# Reading a nanobody's interface one mutation at a time

The target is a DUF1934 domain-containing protein from the Terrabacteria group.

Target sequence: MKAKIELRVGEQREKVISDGVGFYSKGRLRYFELDQKTKQEVWFDQDKIEIVRKGEVETRLRFRRFGLSSCEVNSQYGCMQVPVRLLKYEIYPLGIYLSYQMNEEDLYHFYWNIEPLG

Starting nanobody, numbered straight through from its first residue: QVQLQESGGGLVQAGGSLRLSCAASGRNLSGRAIGWFRQAPGKEREFVATIFWSIGITYYTDSVKGRFTISRDNAKNTVYLQMNSLKPDDTAVYYCAAYNILSFLYNEPLTKAYWGQGTQVTVSS

Structure prediction before any mutation:
């Protein structure tokens, strides 16, 4: 179904990544970032979330409550893995909060808000 | 944690060239970008160029495309910025920074970046 999907990042939700019409279904989000060219697709359930961002490079974040999490960066010039660790993952009826650590140092915060249209 | 040391700045005539070096020490460069930022007096620090350490992908701000080239030497843990066709507007303190690639890709504030001390580049008319 169509939905307005907002993605904000940062501990204070200060950076808007997406805010526009996308598609929402059970366990799946699809939307463009503000540039209307970079695409994101999210698959999620109670135990895991996977985020694919398709721009000049493709990034694939996989977080699991139980087991190993991963970050892949793919491009026409090669691919690489980046160590990540899930810190917090909460699902709400019309929202998702995700917190994770990269390279055992940096903290990232993702906030999704979903507003169904119709 | 990462420590960065810039070198190679100086005074050069317009149209000339300089090569800046950024020697990185410490661990865990995998998953990081190393890039150059510059700050002219009275202006905010601005992005110049970056390279993803592990796969060599590069990005440049528009004003330096075709004139500047960023590269790396894995054996020396060093990133270079070759600056050609220099203009007076390129005058600034140039800083090397190391940061996670997701910070760059999501255009997040670089509050958790490691920064060098800076090296002065002055381009005279």
């Amino acid at each position: 179904m169509k939905a307005k999907i907002e993605l904000r990042v940062g501990e204070q939700r200060e950076k808007v990544i997406s805010d526009g019409v996308g598609f929402y279904s059970k366990g799946r989000l699809r939307y463009f970032e503000l540039d209307q060219k970079t695409k994101q697709e999210v698959w999620f359930d109670q135990d895991k979330i996977e985020i694919v961002r398709k721009g000049e490079v493709e990034t694939r974040l996989r977080f699991r409550r139980f087991g190993l999490s991963s970050c892949e960066v793919n491009s026409q010039y090669g691919c690489m893995q980046v160590p990540v660790r899930l810190l917090k993952y909460e699902i709400y009826p019309l929202g998702i909060y995700l917190s994770y650590q990269m390279n055992e140092e940096d903290l990232y915060h993702f906030y999704w808000n979903i507003e169904p249209l119709g | 944690q990462v420590q960065l040391q810039e070198s190679g700045g100086g005074l050069v005539q317009a149209g000339g060239s300089l090569r800046l070096s950024c020697a990185a020490s410490g661990r865990n460069l995998s998953g990081r970008a190393i890039g150059w930022f510059r700050q002219a007096p009275g202006k905010e620090r601005e992005f110049v160029a970056t390279i993803f350490w592990s796969i060599g992908i590069t990005y440049y701000t528009d004003s330096v495309k075709g004139r500047f080239t960023i590269s790396r030497d894995n054996a020396k843990n060093t990133v270079y910025l070759q600056m050609n066709s220099l203009k007076p507007d390129d005058t600034a303190v140039y800083y090397c920074a190391a940061y996670n690639i997701l910070s760059f890709l999501y255009n997040e504030p670089l509050t958790k970046a490691y920064w060098g001390q800076g090296t002065q580049v002055t381009v005279s008319s």

Every structure and every binding effect described here was computed; none was measured.

## 1. I to W at position 55

It was through I to W at position 55 that the binder was modified, and its predicted affinity for the target fell. Position 55 lies in the binder's second CDR loop, where isoleucine packed against M80, a methionine on one of the target's strands. With tryptophan, the model gave no dependable placement of the binder, so there were no new contacts to compare. Tryptophan is much bulkier than isoleucine and may not have fitted here, though that is an inference. The starting design remained the parent sequence.

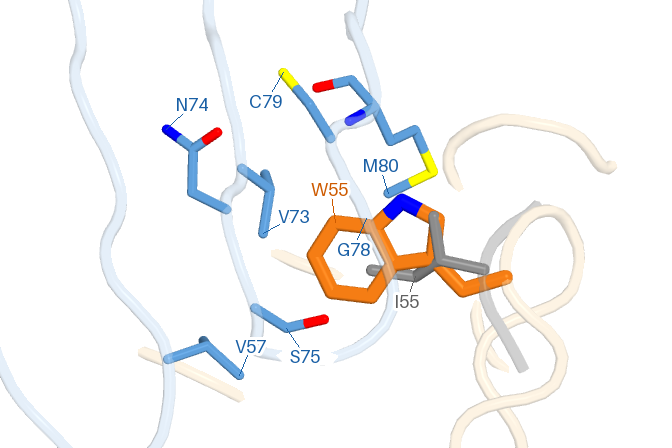
I to W at binder position 55, with the old side chain gray, the new one orange and target residues, including M80, V73 and S75, blue. Each close-up shows one of several predicted models, with close polar atoms joined by dashes; a bond that most other predictions lack is treated as absent in the text.

## 2. Y to T at position 106

The Y106T candidate was built from the parent sequence. Toward the target, it was predicted to be the weaker binder. Y106 sits in the binder's third CDR loop, and its side chain packed on I17, R53 and F110 of the target. The threonine candidate had no reliable modelled pose, so its own contacts are unknown. A likely reason for the loss is size: threonine is small and has no aromatic ring to cover those three residues. The parent sequence did not change.

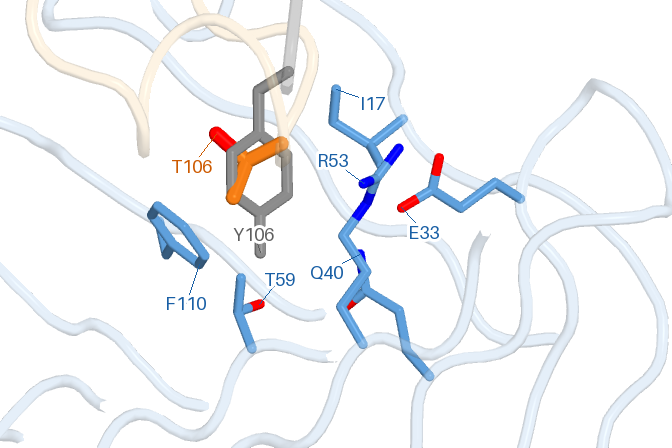
Y to T at binder position 106, drawn with target residues I17, R53, F110 and their neighbors.

## 3. A to V at 33, N to S at 100, L to M at 102, S to D at 103

Summary for A33V, N100S, L102M and S103D together: a large predicted improvement. Position 33 is in the first CDR loop and the other three are in the third. Neither alanine nor valine at 33 held a steady contact with the target. At 100, asparagine had packed on target M102 and D106 and hydrogen-bonded to N103, D106 and Y108; serine kept only the bond to Y108. At 102, methionine still packed on the target's L61, M102 and Y108 but gave up Y100. At 103, aspartate kept serine's hydrogen bond to Y108 and also packed on it.

Elsewhere, the binder's G31 gained a backbone hydrogen bond to N103, I55 reached G78, and Y106 gained a hydrogen bond to Q40. Against that, N107 no longer packed on K15, nor E108 on V9 and Y108. This mixed tally does not explain so large a gain, and no single mutation can be credited. The candidate became the parent sequence.

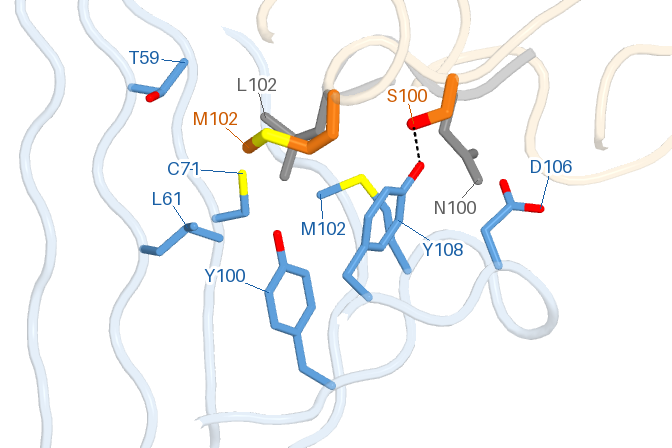
L to M at binder position 102 and N to S at 100, drawn with target residues including L61, M102, D106 and Y108.

## 4. S to P at position 100

The S100P mutation hurt predicted binding. In the new parent sequence, S100 in the third CDR loop hydrogen-bonded to the target's Y108. Proline made only slight contact with Y108 and D106. Its side chain has no polar group, so it could not replace serine's bond, which is one probable reason for the loss.

The surroundings shifted too. The binder's N28 gained a backbone hydrogen bond to N103, and I55 gained packing on V73 and a backbone hydrogen bond to S75. In exchange, G31 lost its bond to N103, M102 its packing on L61, and Y106 its bond to Q40. Serine stayed in the parent sequence.

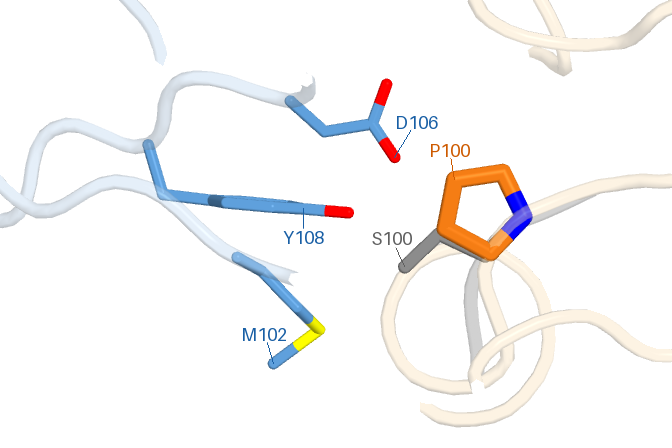
S to P at binder position 100, drawn with target residues M102, D106 and Y108.

## 5. R to G at position 32

For the R32G candidate, binding to the target probably deteriorated, and by a large margin. R32, in the first CDR loop, formed salt bridges with the target's E105 and D106 and packed on N103. Glycine has no side chain, so it could offer neither the positive charge nor the packing. The model found no dependable pose for the candidate. The inference is simple: two neighboring acidic residues on the target were left without their basic partner. R32 was kept.

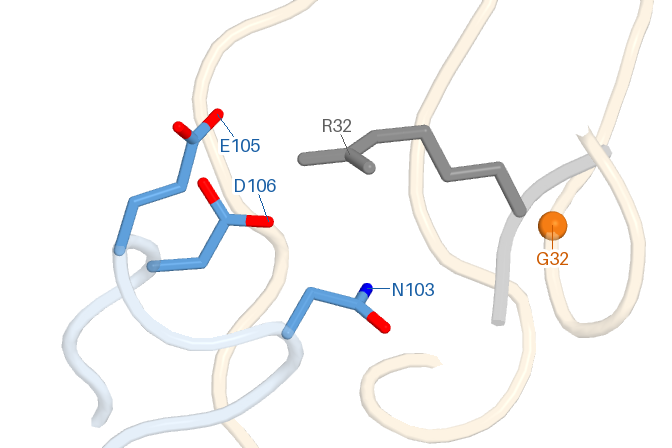
R to G at binder position 32, with the variant laid onto the earlier design's pose and target residues N103, E105 and D106 drawn.

## 6. Y to R at position 114

It was through Y to R at position 114 that the binder was modified, and its predicted affinity for the target fell. Y114, late in the third CDR loop, both hydrogen-bonded to and packed on the target's E105. Arginine formed a salt bridge with that same glutamate, but the packing was gone, and the binder's K112 no longer packed on Y108. Opposite charges attract, yet here the new pairing apparently did not repay the lost packing. The parent sequence kept its tyrosine.

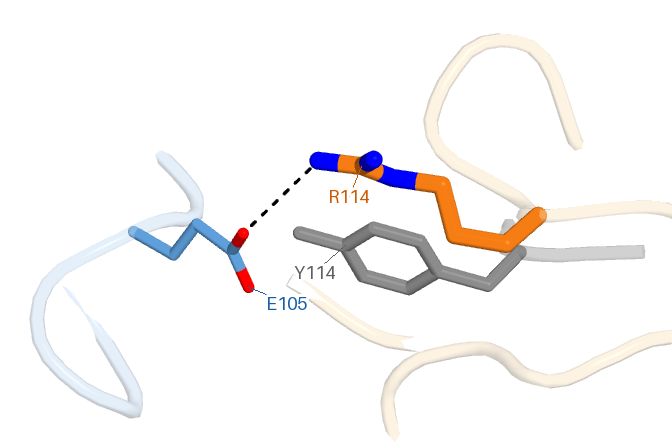
Y to R at binder position 114, drawn with target residue E105.

## 7. R to K at 27, G to H at 31, I to W at 101, L to Y at 105

The candidate carrying R27K, G31H, I101W and L105Y was built from the parent sequence. Toward the target, it was predicted to be much the weaker binder. In the first CDR loop, R27 had formed a salt bridge with the target's E104, and G31 a backbone hydrogen bond to N103. In the third, I101 had packed on V73 and M80, while L105 packed on V57 and made a backbone hydrogen bond to R53.

No reliable pose emerged for the candidate, so the fate of each contact is unknown. Three of the four mutations put in a larger side chain, and crowding is a plausible cause, but the blame cannot be divided among them. None was carried forward.

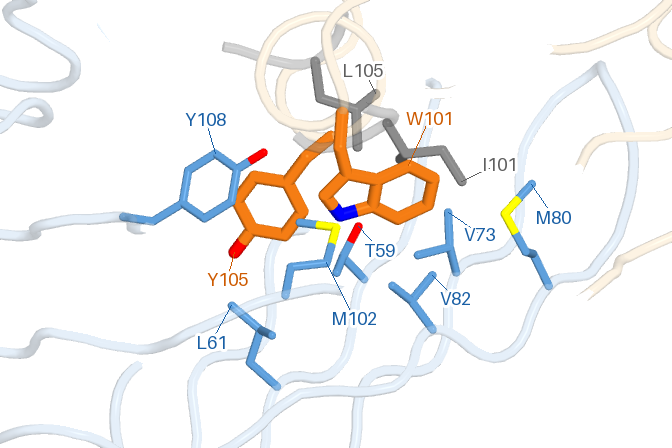
L to Y at binder position 105 and I to W at 101, drawn with target residues including V73, M80, L61 and Y108.

## 8. I to F at 101, M to F at 102, L to N at 105, N to S at 107

Summary for I101F, M102F, L105N and N107S together: a large predicted setback. All four lie in the third CDR loop. In the parent sequence, I101 packed on the target's V73 and M80, M102 on L61, M102 and Y108, and L105 on V57. The backbones of L105 and N107 hydrogen-bonded to R53 and K15.

Again the model settled on no dependable pose. The mutations placed two rigid aromatic rings where flexible side chains had been, and a polar asparagine where leucine had met a valine. Either could have disturbed the loop, but this candidate cannot separate them. The parent sequence stood.

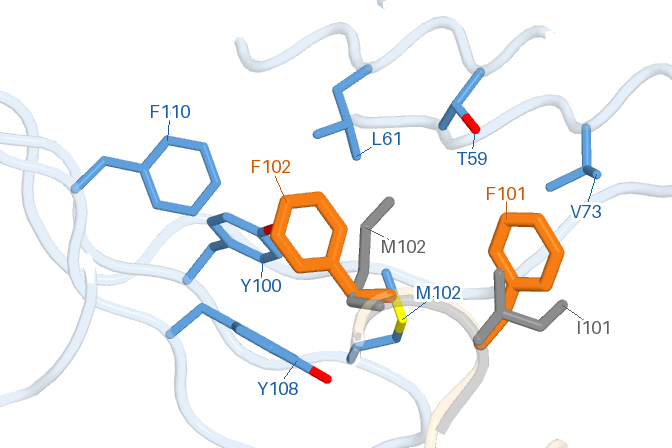
M to F at binder position 102 and I to F at 101, drawn with target residues including L61, V73, M102 and Y108.

## 9. S to D at position 54

The S54D mutation helped predicted binding. Position 54 is in the second CDR loop, and aspartate packed on the target's M80 just as serine had. The recorded changes lay elsewhere. The binder's R27 gained a salt bridge with E105 and a side-chain hydrogen bond to the backbone of N103, and E108 packed on V9. Meanwhile N28 lost its own bond to the backbone of N103, R32 its salt bridge with D106, and I57 its packing on S75.

As the only mutation, S54D accounts for the gain, but its contacts do not show how. It was carried into the parent sequence.

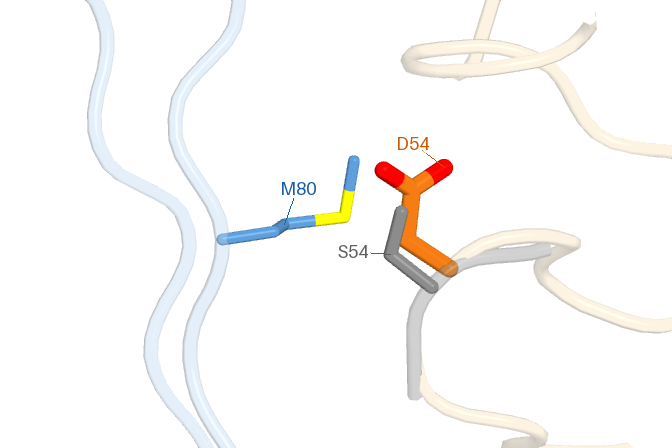
S to D at binder position 54, drawn with target residue M80.

## 10. E to L at position 108

For the E108L candidate, binding to the target probably improved. E108, in the third CDR loop, had packed on the target's V9 and Y108. Leucine kept both and added packing on K15. A nonpolar side chain is a more natural partner for valine than a charged one, which may explain the gain. Leucine at 108 joined the parent sequence.

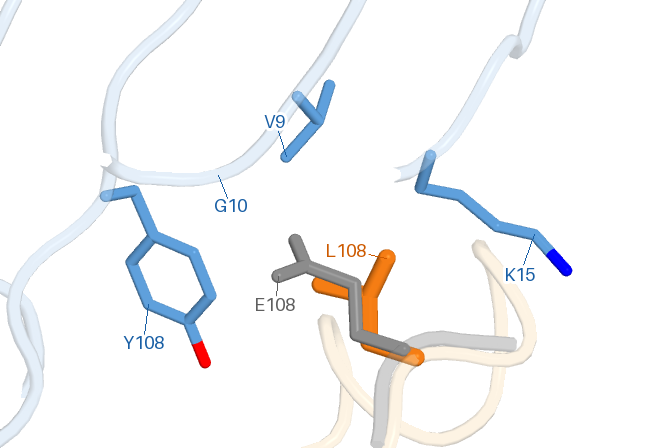
E to L at binder position 108, drawn with target residues V9, G10, K15 and Y108.

## 11. R to L at 27, I to L at 55, I to A at 57, L to N at 105

It was through R27L, I55L, I57A and L105N that the binder was modified, and its predicted affinity for the target fell. Leucine at 27 held no steady contact, so R27's salt bridge with E105 and its bond to the backbone of N103 were both lost. In the second CDR loop, leucine at 55 still packed on G78, C79 and M80, and alanine at 57 still packed on Y77. Asparagine at 105 kept the backbone bond to R53 but traded packing on V57 for packing on R53 and a hydrogen bond to T59.

The binder's R32, F52 and Y59 also gained packing, on N103, V57 and E56. Losing a positive charge beside E105 may have contributed, but four mutations came together. The parent sequence was unchanged.

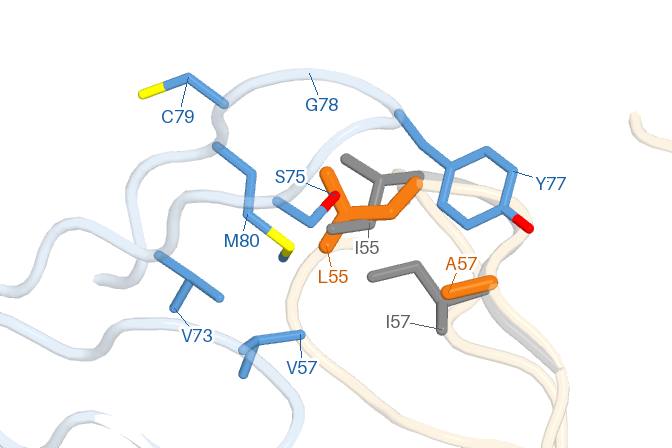
I to L at binder position 55 and I to A at 57, drawn with target residues including Y77, G78, C79 and M80.

## 12. G to D at 31, D to S at 103, L to F at 105, N to G at 107

The candidate carrying G31D, D103S, L105F and N107G was built from the parent sequence. Toward the target, it was predicted to be much the weaker binder. Many contacts survived. Aspartate at 31 hydrogen-bonded to and packed on N103, serine at 103 still bonded to Y108, and phenylalanine at 105 kept both the packing on V57 and the backbone bond to R53. Glycine at 107, however, only grazed K15, where N107 had made a backbone hydrogen bond.

Around them, R32 regained its salt bridge with D106, I57 packed on S75 and I101 on M80. I55 lost C79, Y106 its bond to Q40, and Y114 its packing on E105. These contacts do not account for so large a drop. Nothing was carried forward.

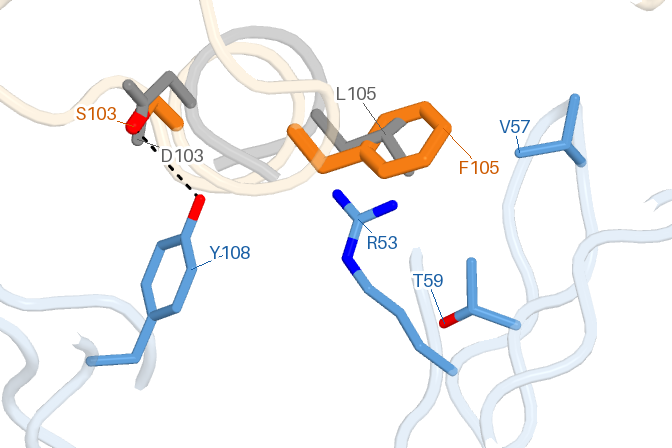
L to F at binder position 105 and D to S at 103, drawn with target residues R53, V57, T59 and Y108.

## 13. R to M at 27, D to Y at 54, I to S at 57, Y to I at 106

Summary for R27M, D54Y, I57S and Y106I together: a large predicted setback. Methionine at 27 made no steady contact, ending the salt bridge with E105 and the bond to the backbone of N103. Tyrosine at 54 still packed on M80. Serine at 57 kept Y77 and added a hydrogen bond to S75. Isoleucine at 106 packed on V9, I17 and R53, but lost F110 and the bond to Q40.

R32 regained D106 and F52 packed on V57, while the binder's M102 let go of L61. Methionine carries no charge and isoleucine cannot hydrogen-bond through its side chain, so both losses are plausible contributors, though neither was isolated. The parent sequence remained.

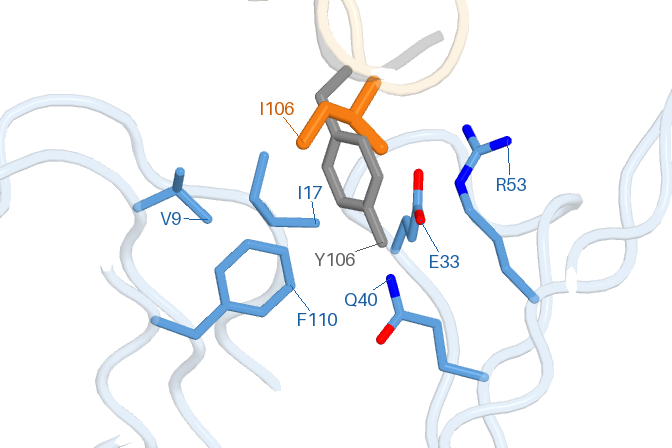
Y to I at binder position 106, drawn with target residues including V9, I17, Q40, R53 and F110.

## 14. L to N at position 105

The L105N mutation hurt predicted binding. Here it was tested alone, and its contacts matched those seen when it came with three others. The backbone bond to R53 stayed, packing on V57 gave way to packing on R53, and a hydrogen bond to T59 appeared. R32, F52 and Y59 again gained packing on N103, V57 and E56.

The polar side chain therefore gained contacts and still lost ground. Leucine's nonpolar packing on V57 was probably worth more than the new bond. Leucine stayed.

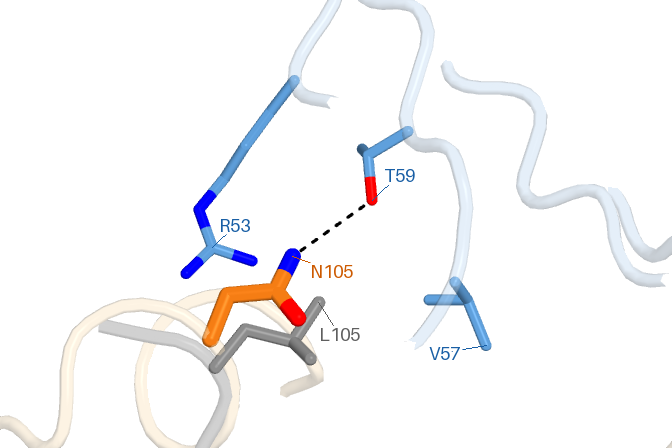
L to N at binder position 105, drawn with target residues R53, V57 and T59.

## 15. I to R at position 55

For the I55R candidate, binding to the target probably deteriorated, and by a large margin. By this stage I55 packed on the target's G78, C79 and M80. Arginine held no steady contact at all, and the neighboring D54 lost its packing on M80. Some compensation appeared: R32 bridged to D106, W53 packed on M80, and I57 on V57.

A long, charged side chain is a poor match for a surface that had been meeting a compact, nonpolar one, which may be why it found no place. Isoleucine was retained.

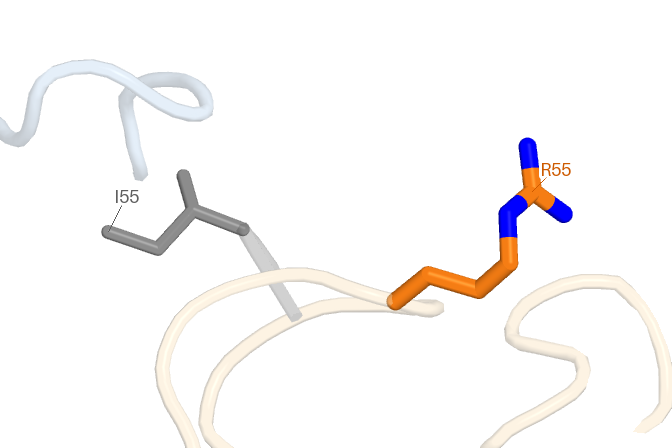
I to R at binder position 55, with the old binder laid onto the new pose and no target residue close enough to be drawn.

## 16. G to P at 31, Y to W at 106, L to F at 108, K to R at 112

It was through G31P, Y106W, L108F and K112R that the binder was modified, and its predicted affinity for the target fell sharply. Proline at 31 packed on V82, P83 and N103 but lost glycine's backbone bond to N103. Tryptophan at 106 kept I17, R53 and F110, exchanging the hydrogen bond to Q40 for one to E33. Phenylalanine at 108 kept V9, K15 and Y108 and added I17. Arginine at 112 packed on D106 and Y108 and bonded to the backbone of L107, where lysine had made only slight contact.

I101 also gained M80, while I55 lost C79 and Y114 its packing on E105. More contacts did not mean stronger predicted binding, and the contacts do not say why. The parent sequence held.

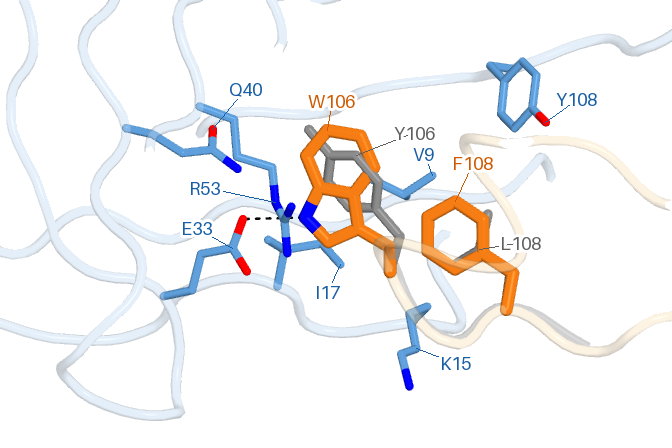
Y to W at binder position 106 and L to F at 108, drawn with target residues including V9, K15, I17, E33 and Q40.

## 17. Y to L at position 59

The Y59L candidate was built from the parent sequence. Toward the target, it was predicted to be the weaker binder. Y59, at the second CDR loop, hydrogen-bonded to the target's E56. Leucine packed on E56 instead, and I57 gained packing on S75. Leucine's side chain cannot hydrogen-bond, so the glutamate lost a polar partner, a likely reason for the decline. Tyrosine was kept.

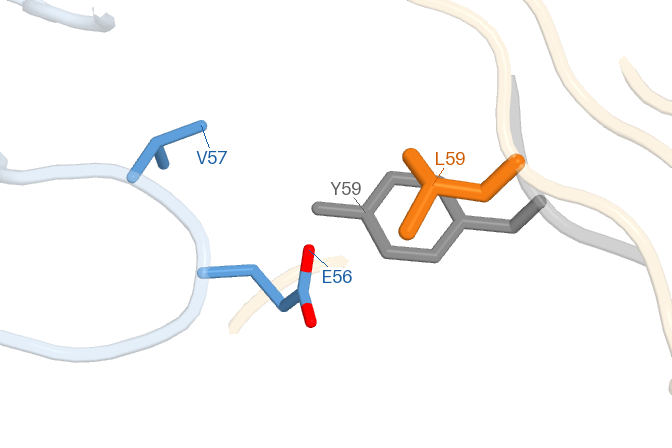
Y to L at binder position 59, drawn with target residues E56 and V57.

## The best design

The best design was the parent sequence as it stood after E108L. It carries A33V, S54D, N100S, L102M, S103D and E108L, and is predicted to bind far more strongly than the starting nanobody.

Final sequence: QVQLQESGGGLVQAGGSLRLSCAASGRNLSGRVIGWFRQAPGKEREFVATIFWDIGITYYTDSVKGRFTISRDNAKNTVYLQMNSLKPDDTAVYYCAAYSIMDFLYNLPLTKAYWGQGTQVTVSS

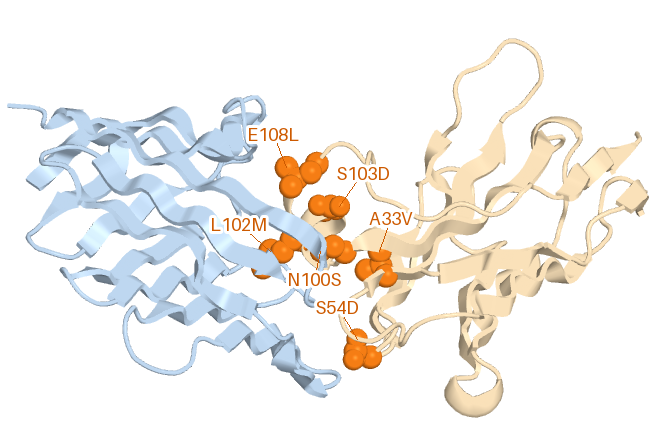
The whole final complex, with the target pale blue, the binder pale orange and the side chains that differ from the start shown as orange spheres.

## What this target wants from a binder

The predictions favor a basic residue facing the target's acidic E105 and D106. Arginine at binder position 32 is the clearest case, since glycine there was very costly. R27 probably helps in the same way, but it was only ever replaced alongside other residues. Charge is not the answer everywhere: at 114, tyrosine was favored over arginine against the same E105.

Nonpolar side chains of the right size are favored at three positions. Isoleucine at 55 suits G78, C79 and M80, and both tryptophan and arginine did worse. Leucine at 105 suits V57, and asparagine did worse even with an added hydrogen bond. Leucine at 108 suits V9, K15 and Y108 better than glutamate did.

Tyrosines that combine a ring with a polar group are favored at 106, against I17, R53, F110 and Q40, and at 59, against E56. Threonine at 106 and leucine at 59 each weakened predicted binding. Serine at 100 is favored over proline, and aspartate at 54 over serine, though the reason for the latter is unclear.

Other lessons stay tentative. Changes at 31, 101 and 107 appeared only in groups that fared much worse, so leaving those residues alone is the cautious choice. The gain from 33, 100, 102 and 103 belongs to the set. Finally, a longer list of contacts is no guarantee: several candidates added them and were still predicted to bind less well.